# A nanobody against a Cdc45 homolog: review of a variant series

The target is the cell division control protein 45 homolog of Saccharolobus solfataricus.

Target sequence: MVKRNSKEIVMEVFLGEPNNQEIREVVRNVYSKDNLCLSAYYSIEPILFSFIISKNTKNSFTLSFIPEECETQIRLDANGKWIIDNKKKYFLGQNSFCSYLPITAEDVLPIVSCIITSTILDRRSLSEWELETIREMEKFDMTIEKNLKIPAYKTLPAFLSLMFSLDPYIPGISGNRENAISLIREVNASEISKLEDLNESQLNTLLFRIISTIVKENPKFTRDDIITDRFFYLDYDILELAFSLIYSFDTIGSNEILQFVLSSSYAEALISRFRQTLSKGFSINSIENKQSYYIVETSNLTSPLLAQIILLQLQKIRRDKMIVIRDNDRLFTSRFFIPSVKKEGLIKIDDRVKNLIGI

Starting nanobody: EVQLVESGGGLVQPGGSLRLSCAASGFTFSSYAMYWYRQAPGKGRELVAGIYSGGSTSYADSVKGRFTISRDNAKNTLYLQMNSLRPEDTAVYYCVTYTREGYHVDIYWGQGTLVTVSS

Structure prediction before any mutation:
């Protein structure tokens, strides 16, 4: 992920708005090639985009993480996202690459997951173009509603939904089973109640408590940050699925993304693994700000990328340095943060890796 | 050069059986997972079955109990035994592999073999 600052924002304004129709046509061209070599940066969105396209290639497909190796390139720079094809550059602004893919019934789930994952990683709202793209999926029975930004609020016991919430991260509740249960009891709901089943009084009390807790770390947090557009497809909560994808991508690697794209039912394995991991509880215990990296001490939170997502919300870090996790005597990061290594998933920090990254 | 060549498709009546083969070359066959995909007219490609380098298998729910994937690493050949065939099994069947080497993920598709199930 390329990090952004105020200089990047100024440069983006000068580039103007994306030509969405031109970009859609370029993507349609790339989508229909019989043989395709695609160079991309190592992140979930370009990988999802690439693997969705690969399902339409007739003969062969290569995804390369070597910059500029292929004639077709997916790039991110200080100004935003780009597609390069046959030496011509097309600017996407902040829009997800996946928002320009042809929408077929088979690809609804990976496309919407890609778009939502992109907004999580970029820490932004959906653009009008992205929202219109998702609305086109309603003809395939995509459900869109404004509701709680809490995972699985329709299907899990409320305390699990709260415990599993990573965006928003709820200090003292997220990753904490005992405190999540206590909060549900405080609003006079049973342990087996779903957040969807709360009456207006229970819900307003719960939201007040959540917002009061979050504003201690982020004073600008409001009700509008926890009541958002929510997307559901084939009974999957796309927010929960997006986080499940982030977890498996970061801790295991791109093969998990490929399996999901090739078979949408793999979503069940992704979600189950994520829920099982979160149900053990987790905590972020401390942060050390070093010159070229952050050391984040955790218990049971093994994804450096998820740790970054949480800590950016809490305004504890900037998007300027890699994340190194310390969990007991283990010190590691992931390929997302050091994409020059060949090994995917979690990367143990030994003397060779320390020298490579200057620590 | 990686090549995947499917064979064994044809016309069969409902309830019948067919065995598909995929001859593979240009890579170390025994080291990689192999898959069968199918594409019915007007639909996208869907996974049918997979077999991993260690020999474990997976199946789509729609074919479980009826289809058996297998491999012969000495002959570099992937198989799909299809029993109790139904009209909805009508599709072009593809042999697929992917390789992952550090900076590359490569996906290779065969040309496909047509299976028609009709009376």
């Amino acid at each position: 992920m390329v990090k952004r600052n105020s200089k990047e924002i100024v440069m983006e304004v000068f580039l103007g708005e994306p030509n969405n129709q031109e970009i859609r046509e370029v993507v349609r061209n790339v989508y229909s090639k019989d043989n395709l070599c695609l160079s991309a940066y190592y992140s979930i969105e370009p990988i999802l985009f690439s693997f969705i396209i690969s399902k339409n290639t007739k003969n062969s497909f290569t995804l390369s993480f070597i910059p500029e190796e292929c004639e077709t390139q997916i790039r991110l720079d200080a100004n935003g996202k780009w597609i390069i094809d046959n030496k011509k550059k097309y600017f996407l602004g902040q829009n997800s690459f996946c928002s320009y893919l042809p929408i077929t019934a088979e690809d609804v789930l990976p496309i919407v997951s890609c778009i939502i994952t992109s907004t999580i990683l970029d820490r932004r709202s959906l653009s009008e173009w992205e929202l219109e793209t998702i609305r086109e999926m309603e003809k395939f029975d995509m459900t869109i509603e404004k509701n709680l930004k809490i995972p699985a609020y329709k299907t899990l016991p409320a305390f699990l939904s709260l415990m599993f919430s990573l965006d928003p991260y709820i200090p003292g509740i997220s990753g904490n089973r005992e405190n999540a249960i206590s909060l549900i009891r405080e609003v006079n709901a049973s342990e087996i109640s779903k957040l969807e089943d709360l009456n207006e009084s229970q819900l307003n009390t719960l939201l007040f408590r959540i917002i009061s807790t979050i504003v201690k770390e982020n004073p600008k947090f409001t009700r509008d940050d926890i009541i958002t557009d929510r997307f559901f497809y084939l009974d999957y909560d796309i927010l929960e699925l997006a986080f499940s994808l982030i977890y498996s991508f970061d801790t295991i690697g791109s093969n998990e993304i490929l399996q999901f794209v090739l078979s949408s039912s793999y979503a069940e394995a992704l979600i189950s693994r994520f829920r099982q991991t979160l149900s053990k509880g987790f905590s972020i215990n401390s942060i050390e700000n070093k010159q070229s990296y952050y050391i984040v001490e955790t218990s049971n939170l093994t994804s450096p990328l998820l740790a970054q997502i949480i800590l950016l919300q809490l305004q504890k870090i900037r998007r300027d340095k890699m994340i190194v996790i310390r969990d007991n005597d283990r010190l590691f990061t992931s390929r997302f943060f050091i994409p020059s290594v060949k090994k995917e998933g979690l990367i143990k920090i030994d003397d060779r890796v320390k020298n490579l990254i200057g620590i | 050069e990686v090549q995947l060549v499917e064979s064994g498709g044809g016309l069969v009546q409902p309830g019948g059986s067919l065995r598909l083969s995929c001859a593979a070359s240009g890579f170390t066959f025994s080291s990689y997972a192999m898959y069968w995909y199918r594409q019915a007219p007007g639909k996208g490609r869907e996974l049918v079955a997979g077999i991993y380098s260690g020999g474990s298998t997976s199946y789509a729910d729609s074919v479980k109990g009826r289809f058996t994937i297998s491999r012969d690493n000495a002959k570099n050949t992937l198989y799909l035994q299809m029993n109790s065939l139904r009209p909805e099994d009508t599709a072009v069947y593809y042999c697929v592999t992917y390789t992952r080497e550090g900076y590359h993920v490569d996906i290779y598709w065969g040309q496909g073999t047509l299976v028609t199930v009709s009376s």

The site combines a target strand, S60 to S64, and its flanking loops with helical surfaces around F51 and from S254 to Y266. The target's charged E69, R335, K342 and E344 lie nearby. The nanobody's CDR3 runs along the strand, with binder positions 103, 105, 107 and 109 pairing backbone to backbone with target F65, L63, F61 and N59. Numbering is sequential along each chain and follows no antibody scheme.

Nothing here has been assayed: all structures and effects on binding are a model's predictions. Each step is compared with the incumbent, the best design so far.

## Step 1: H to F at position 104

The predicted effect is strongly negative. The binder's H104 rests against target T62, S64 and E69 and hydrogen-bonds to E69. Phenylalanine keeps a ring but has no polar atoms, which may suit this polar patch poorly. The variant cannot be placed reliably, so its contacts are unknown, and H104 stays.

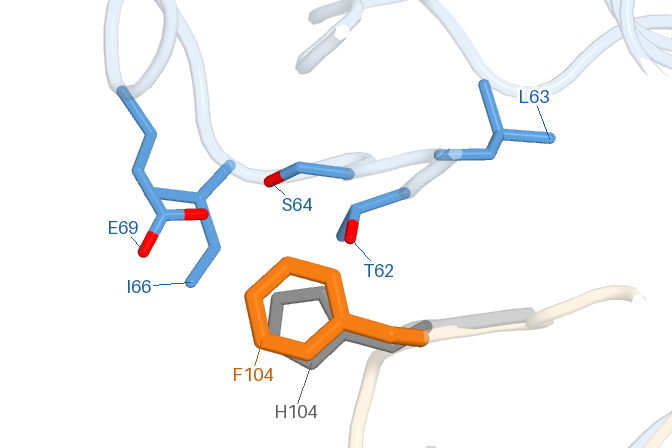
H (gray) to F (orange) at position 104, with target T62, S64 and E69 in blue. Here and below, any dashes link polar atoms that lie close in one sampled model; the description keeps to bonds found in a majority of the models.

## Step 2: H to L at position 104

Leucine also has a strongly negative predicted effect and yields no trustworthy complex. Like phenylalanine, it cannot hydrogen-bond to target E69, suggesting that hydrophobic bulk is a poor replacement for polar contact here. The start remains the incumbent.

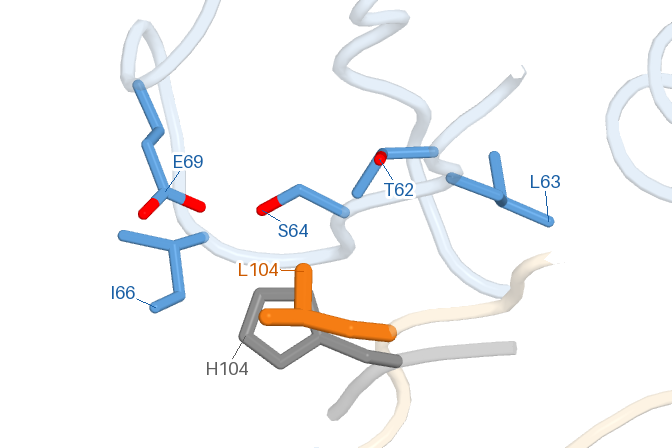
H to L at position 104, beside target T62, S64 and E69.

## Step 3: Y to F at position 103

The predicted effect is negative. The binder's Y103 lies against target I66, S340 and K342 and hydrogen-bonds to the S340 backbone. Phenylalanine lacks only the hydroxyl, so a polar group may matter here, though the variant's placement is too uncertain to confirm it. Y103 is kept.

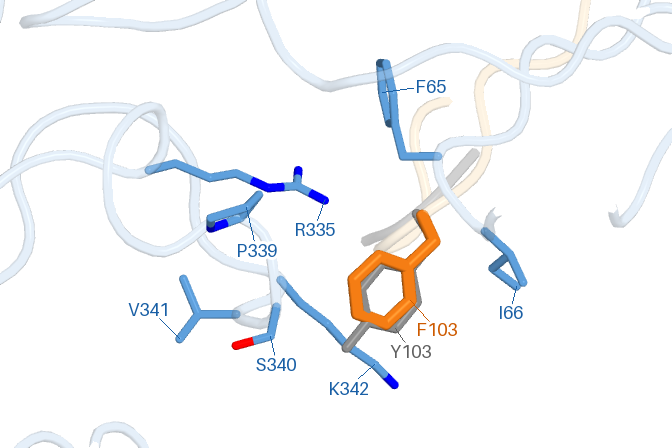
Y to F at position 103, near target I66, S340 and K342.

## Step 4: H to R at position 104 and V to I at position 105

Together these have a positive predicted effect, and the variant becomes the incumbent. The binder's R104 hydrogen-bonds to target T62 and touches S64, giving up histidine's bond to E69. At 105, isoleucine keeps valine's packing against target F51 and its backbone pairing with L63, while adding a carbon. Either substitution, or both, could account for the gain.

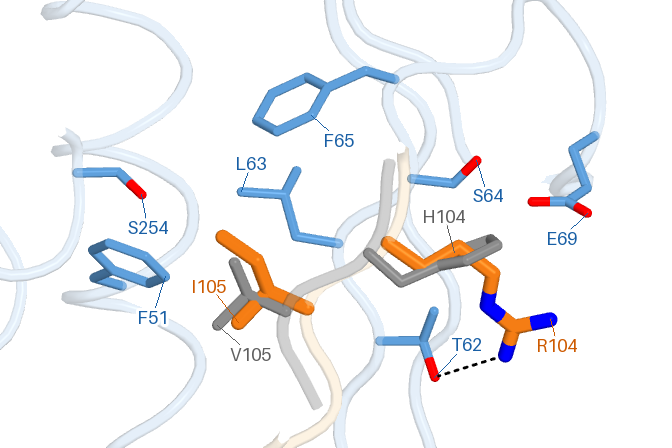
H to R at position 104 and V to I at position 105, with target F51, T62, L63 and S64.

## Step 5: D to M at position 106

The predicted effect is roughly neutral, so D106 stays. Methionine still lies against target T62 but loses aspartate's hydrogen bond to it, and the binder's R104 loses its own. Removing a negative charge may offset those losses, as may a new bond from binder R45 to the target's K55 backbone.

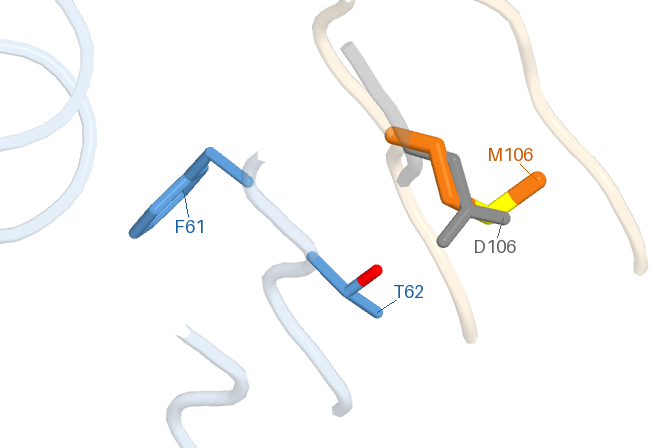
D to M at position 106, beside target F61 and T62.

## Step 6: R to Y at position 104 and I to V at position 105

This pair is strongly negative in predicted effect and is dropped. No dependable pose emerges to compare with the incumbent's contacts at target T62, S64 and F51. The starting design accommodates valine at 105, so suspicion falls on the bulky tyrosine, but this step does not separate the two.

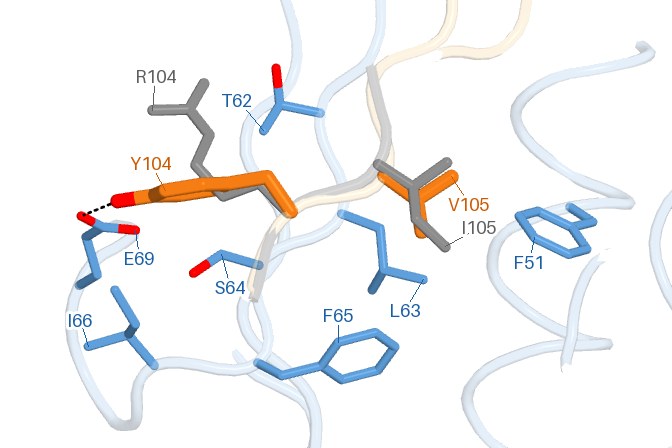
R to Y at position 104 and I to V at position 105, with target F51, T62, S64 and E69.

## Step 7: R to H at position 100

Histidine's predicted effect is negative. In the incumbent, R100 hydrogen-bonds to target S254 and N255 and forms a salt bridge with E344. Histidine retains only the packing against N255, probably because it is shorter and mostly uncharged. R100 is retained.

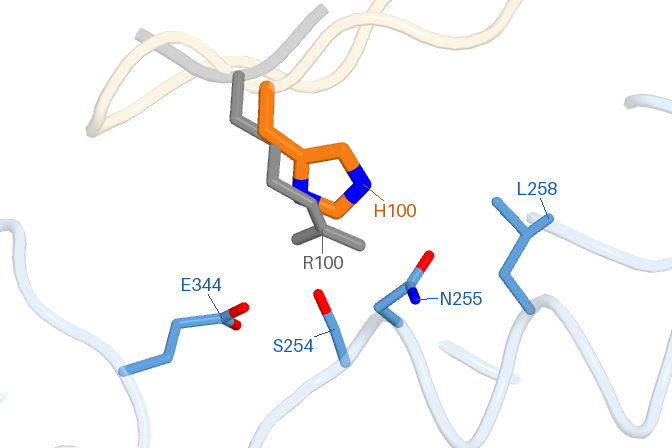
R to H at position 100, among target S254, N255 and E344.

## Step 8: R to N at position 104

The predicted effect is negative by a wide margin, and the incumbent stands. Arginine reaches target T62 and S64, whereas the asparagine variant has no reliable placement. Polarity alone therefore seems insufficient at 104, and reach or positive charge may also count.

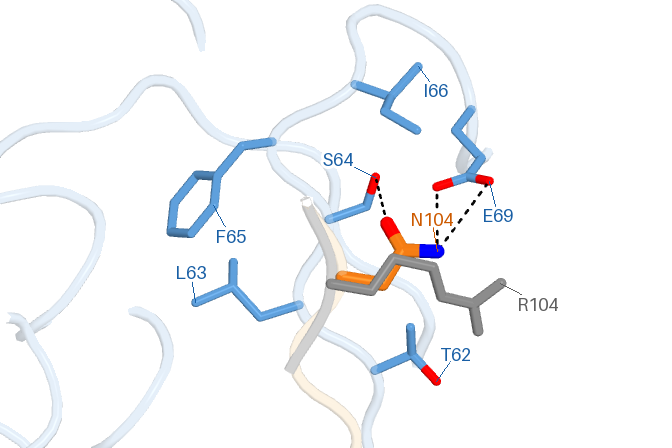
R to N at position 104, near target T62, S64 and E69.

## Step 9: D to T at position 106

Threonine has a strongly positive predicted effect and joins the incumbent. It preserves the hydrogen bond to target T62, while the binder's R104 trades its own bond to T62 for a salt bridge with target E69. Removing the nearby aspartate plausibly frees the arginine. Methionine also removes that charge without a gain, so threonine's hydroxyl and its preference for strands probably contribute.

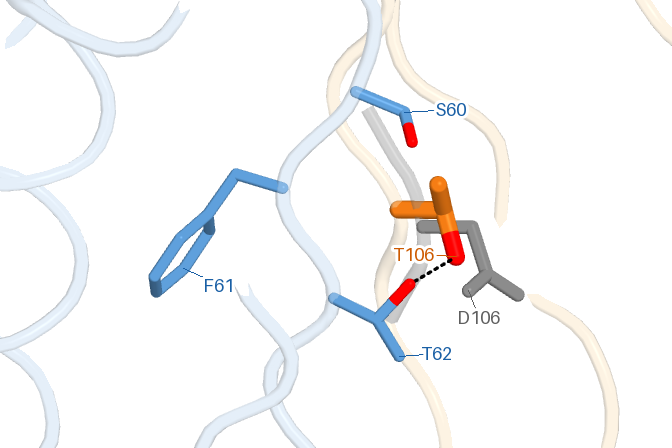
D to T at position 106, along target S60, F61 and T62.

## Step 10: Y to S at position 103

The predicted effect is about neutral, and Y103 stays. Serine keeps the backbone pairing with target F65 and the contact with I66, but no longer reaches S340 or K342. Meanwhile, binder Y35 and Y98 gain hydrogen bonds to target Q259, which may compensate. With this small polar replacement, the ring and its S340 bond appear dispensable.

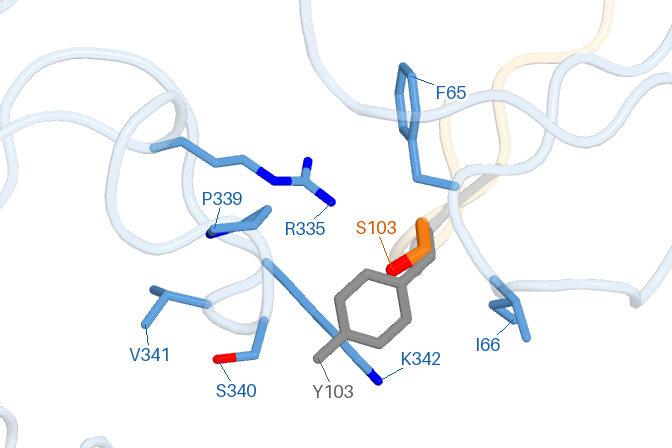
Y to S at position 103, with target F65, I66, S340 and K342.

## Step 11: Y to E at position 103

Here the predicted effect is positive, and E103 is carried forward. Glutamate gives up target S340 but keeps the backbone pairing, lies against F65, I66 and K342, and adds a salt bridge to R335. Matching this basic corner of the target with an acid is the likely benefit.

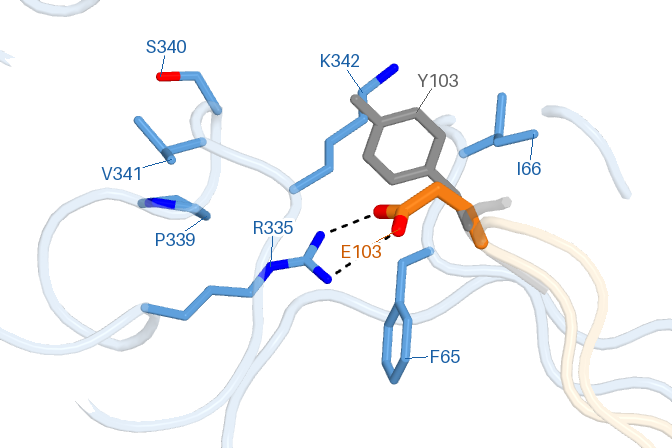
Y to E at position 103, with target F65, I66, R335 and K342.

## Step 12: I to Y at position 105

The substitution is essentially neutral in predicted effect, so I105 remains. Tyrosine extends the packing from target F51 to L63, F65, S254 and L258, and hydrogen-bonds to S254 and the N255 backbone. However, binder T106 loses its bond to target T62, and binder I107 and Y108 lose contact with target F51 and S60, respectively. The larger ring may simply gain at its neighbors' expense.

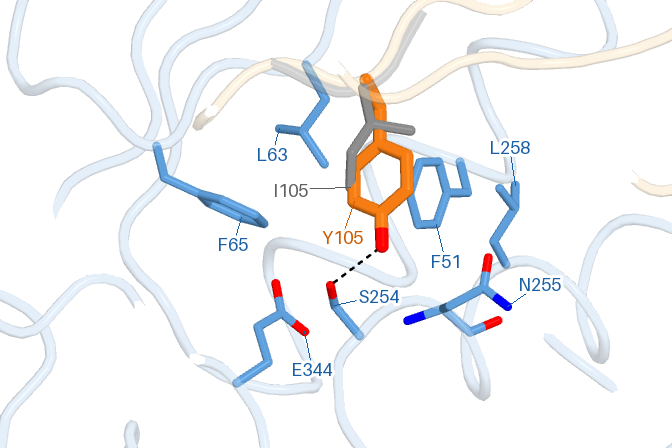
I to Y at position 105, among target F51, L63, F65, S254 and L258.

## Step 13: Y to Q at position 98

The predicted effect is negative, and Y98 is kept. Glutamine still touches target L258 but lacks tyrosine's hydrogen bond to N255. Binder Y35 and Y37 also lose contacts with target L262, suggesting that the rigid ring helps seat this face against the helix.

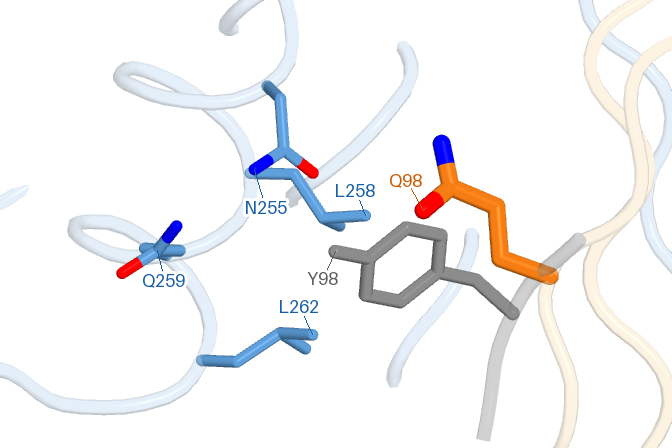
Y to Q at position 98, beside target N255, L258 and L262.

## Step 14: Y to V at position 35 and E to D at position 103

The combined predicted effect is strongly negative, and neither is adopted. In CDR1, Y35 rests on target L262, whereas valine makes no lasting target contact. Aspartate keeps glutamate's contacts and adds a salt bridge to target K342, yet binder I107 loses its packing against target F51, S54 and L258. The missing ring could unseat the interface, or the shorter acid could pull CDR3 out of position; neither is tested alone.

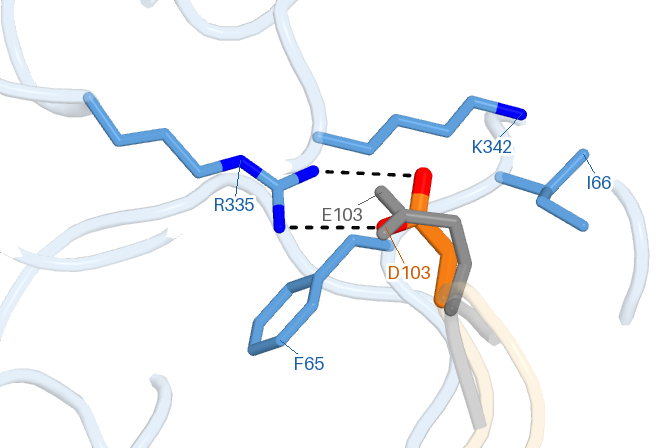
E to D at position 103, with target F65, I66, R335 and K342.

## The resulting design

The best design is the incumbent from step 11, carrying E103, R104, I105 and T106. Relative to the start, the predicted effect is strongly positive, and the interface is modelled with confidence.

Final nanobody: EVQLVESGGGLVQPGGSLRLSCAASGFTFSSYAMYWYRQAPGKGRELVAGIYSGGSTSYADSVKGRFTISRDNAKNTLYLQMNSLRPEDTAVYYCVTYTREGERITIYWGQGTLVTVSS

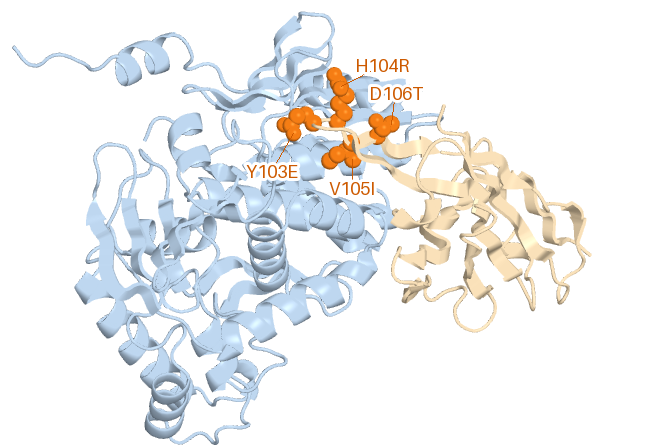
The whole complex, with the target pale blue, the binder pale orange and side chains that differ from the start as orange spheres.

## What this target wants

The predictions favor a CDR3 that pairs with the target strand and matches each side chain to its surroundings. Glutamate at binder position 103 meets target R335, arginine at 104 reaches E69, and threonine at 106 bonds to T62. On the strand's other face, isoleucines at 105 and 107 cover target F51. Toward the helix, the favored design keeps arginine at 100 for target S254 and E344, tyrosine at 98 for N255 and L258, and tyrosine at 35 for L262.

The predictions disfavor phenylalanine, leucine or asparagine at 104, phenylalanine at 103, histidine at 100 and glutamine at 98. Tyrosine at 104, valine at 35 and aspartate at 103 are suspect, though seen only in paired substitutions. Extra bulk at 105 adds contacts without a predicted gain.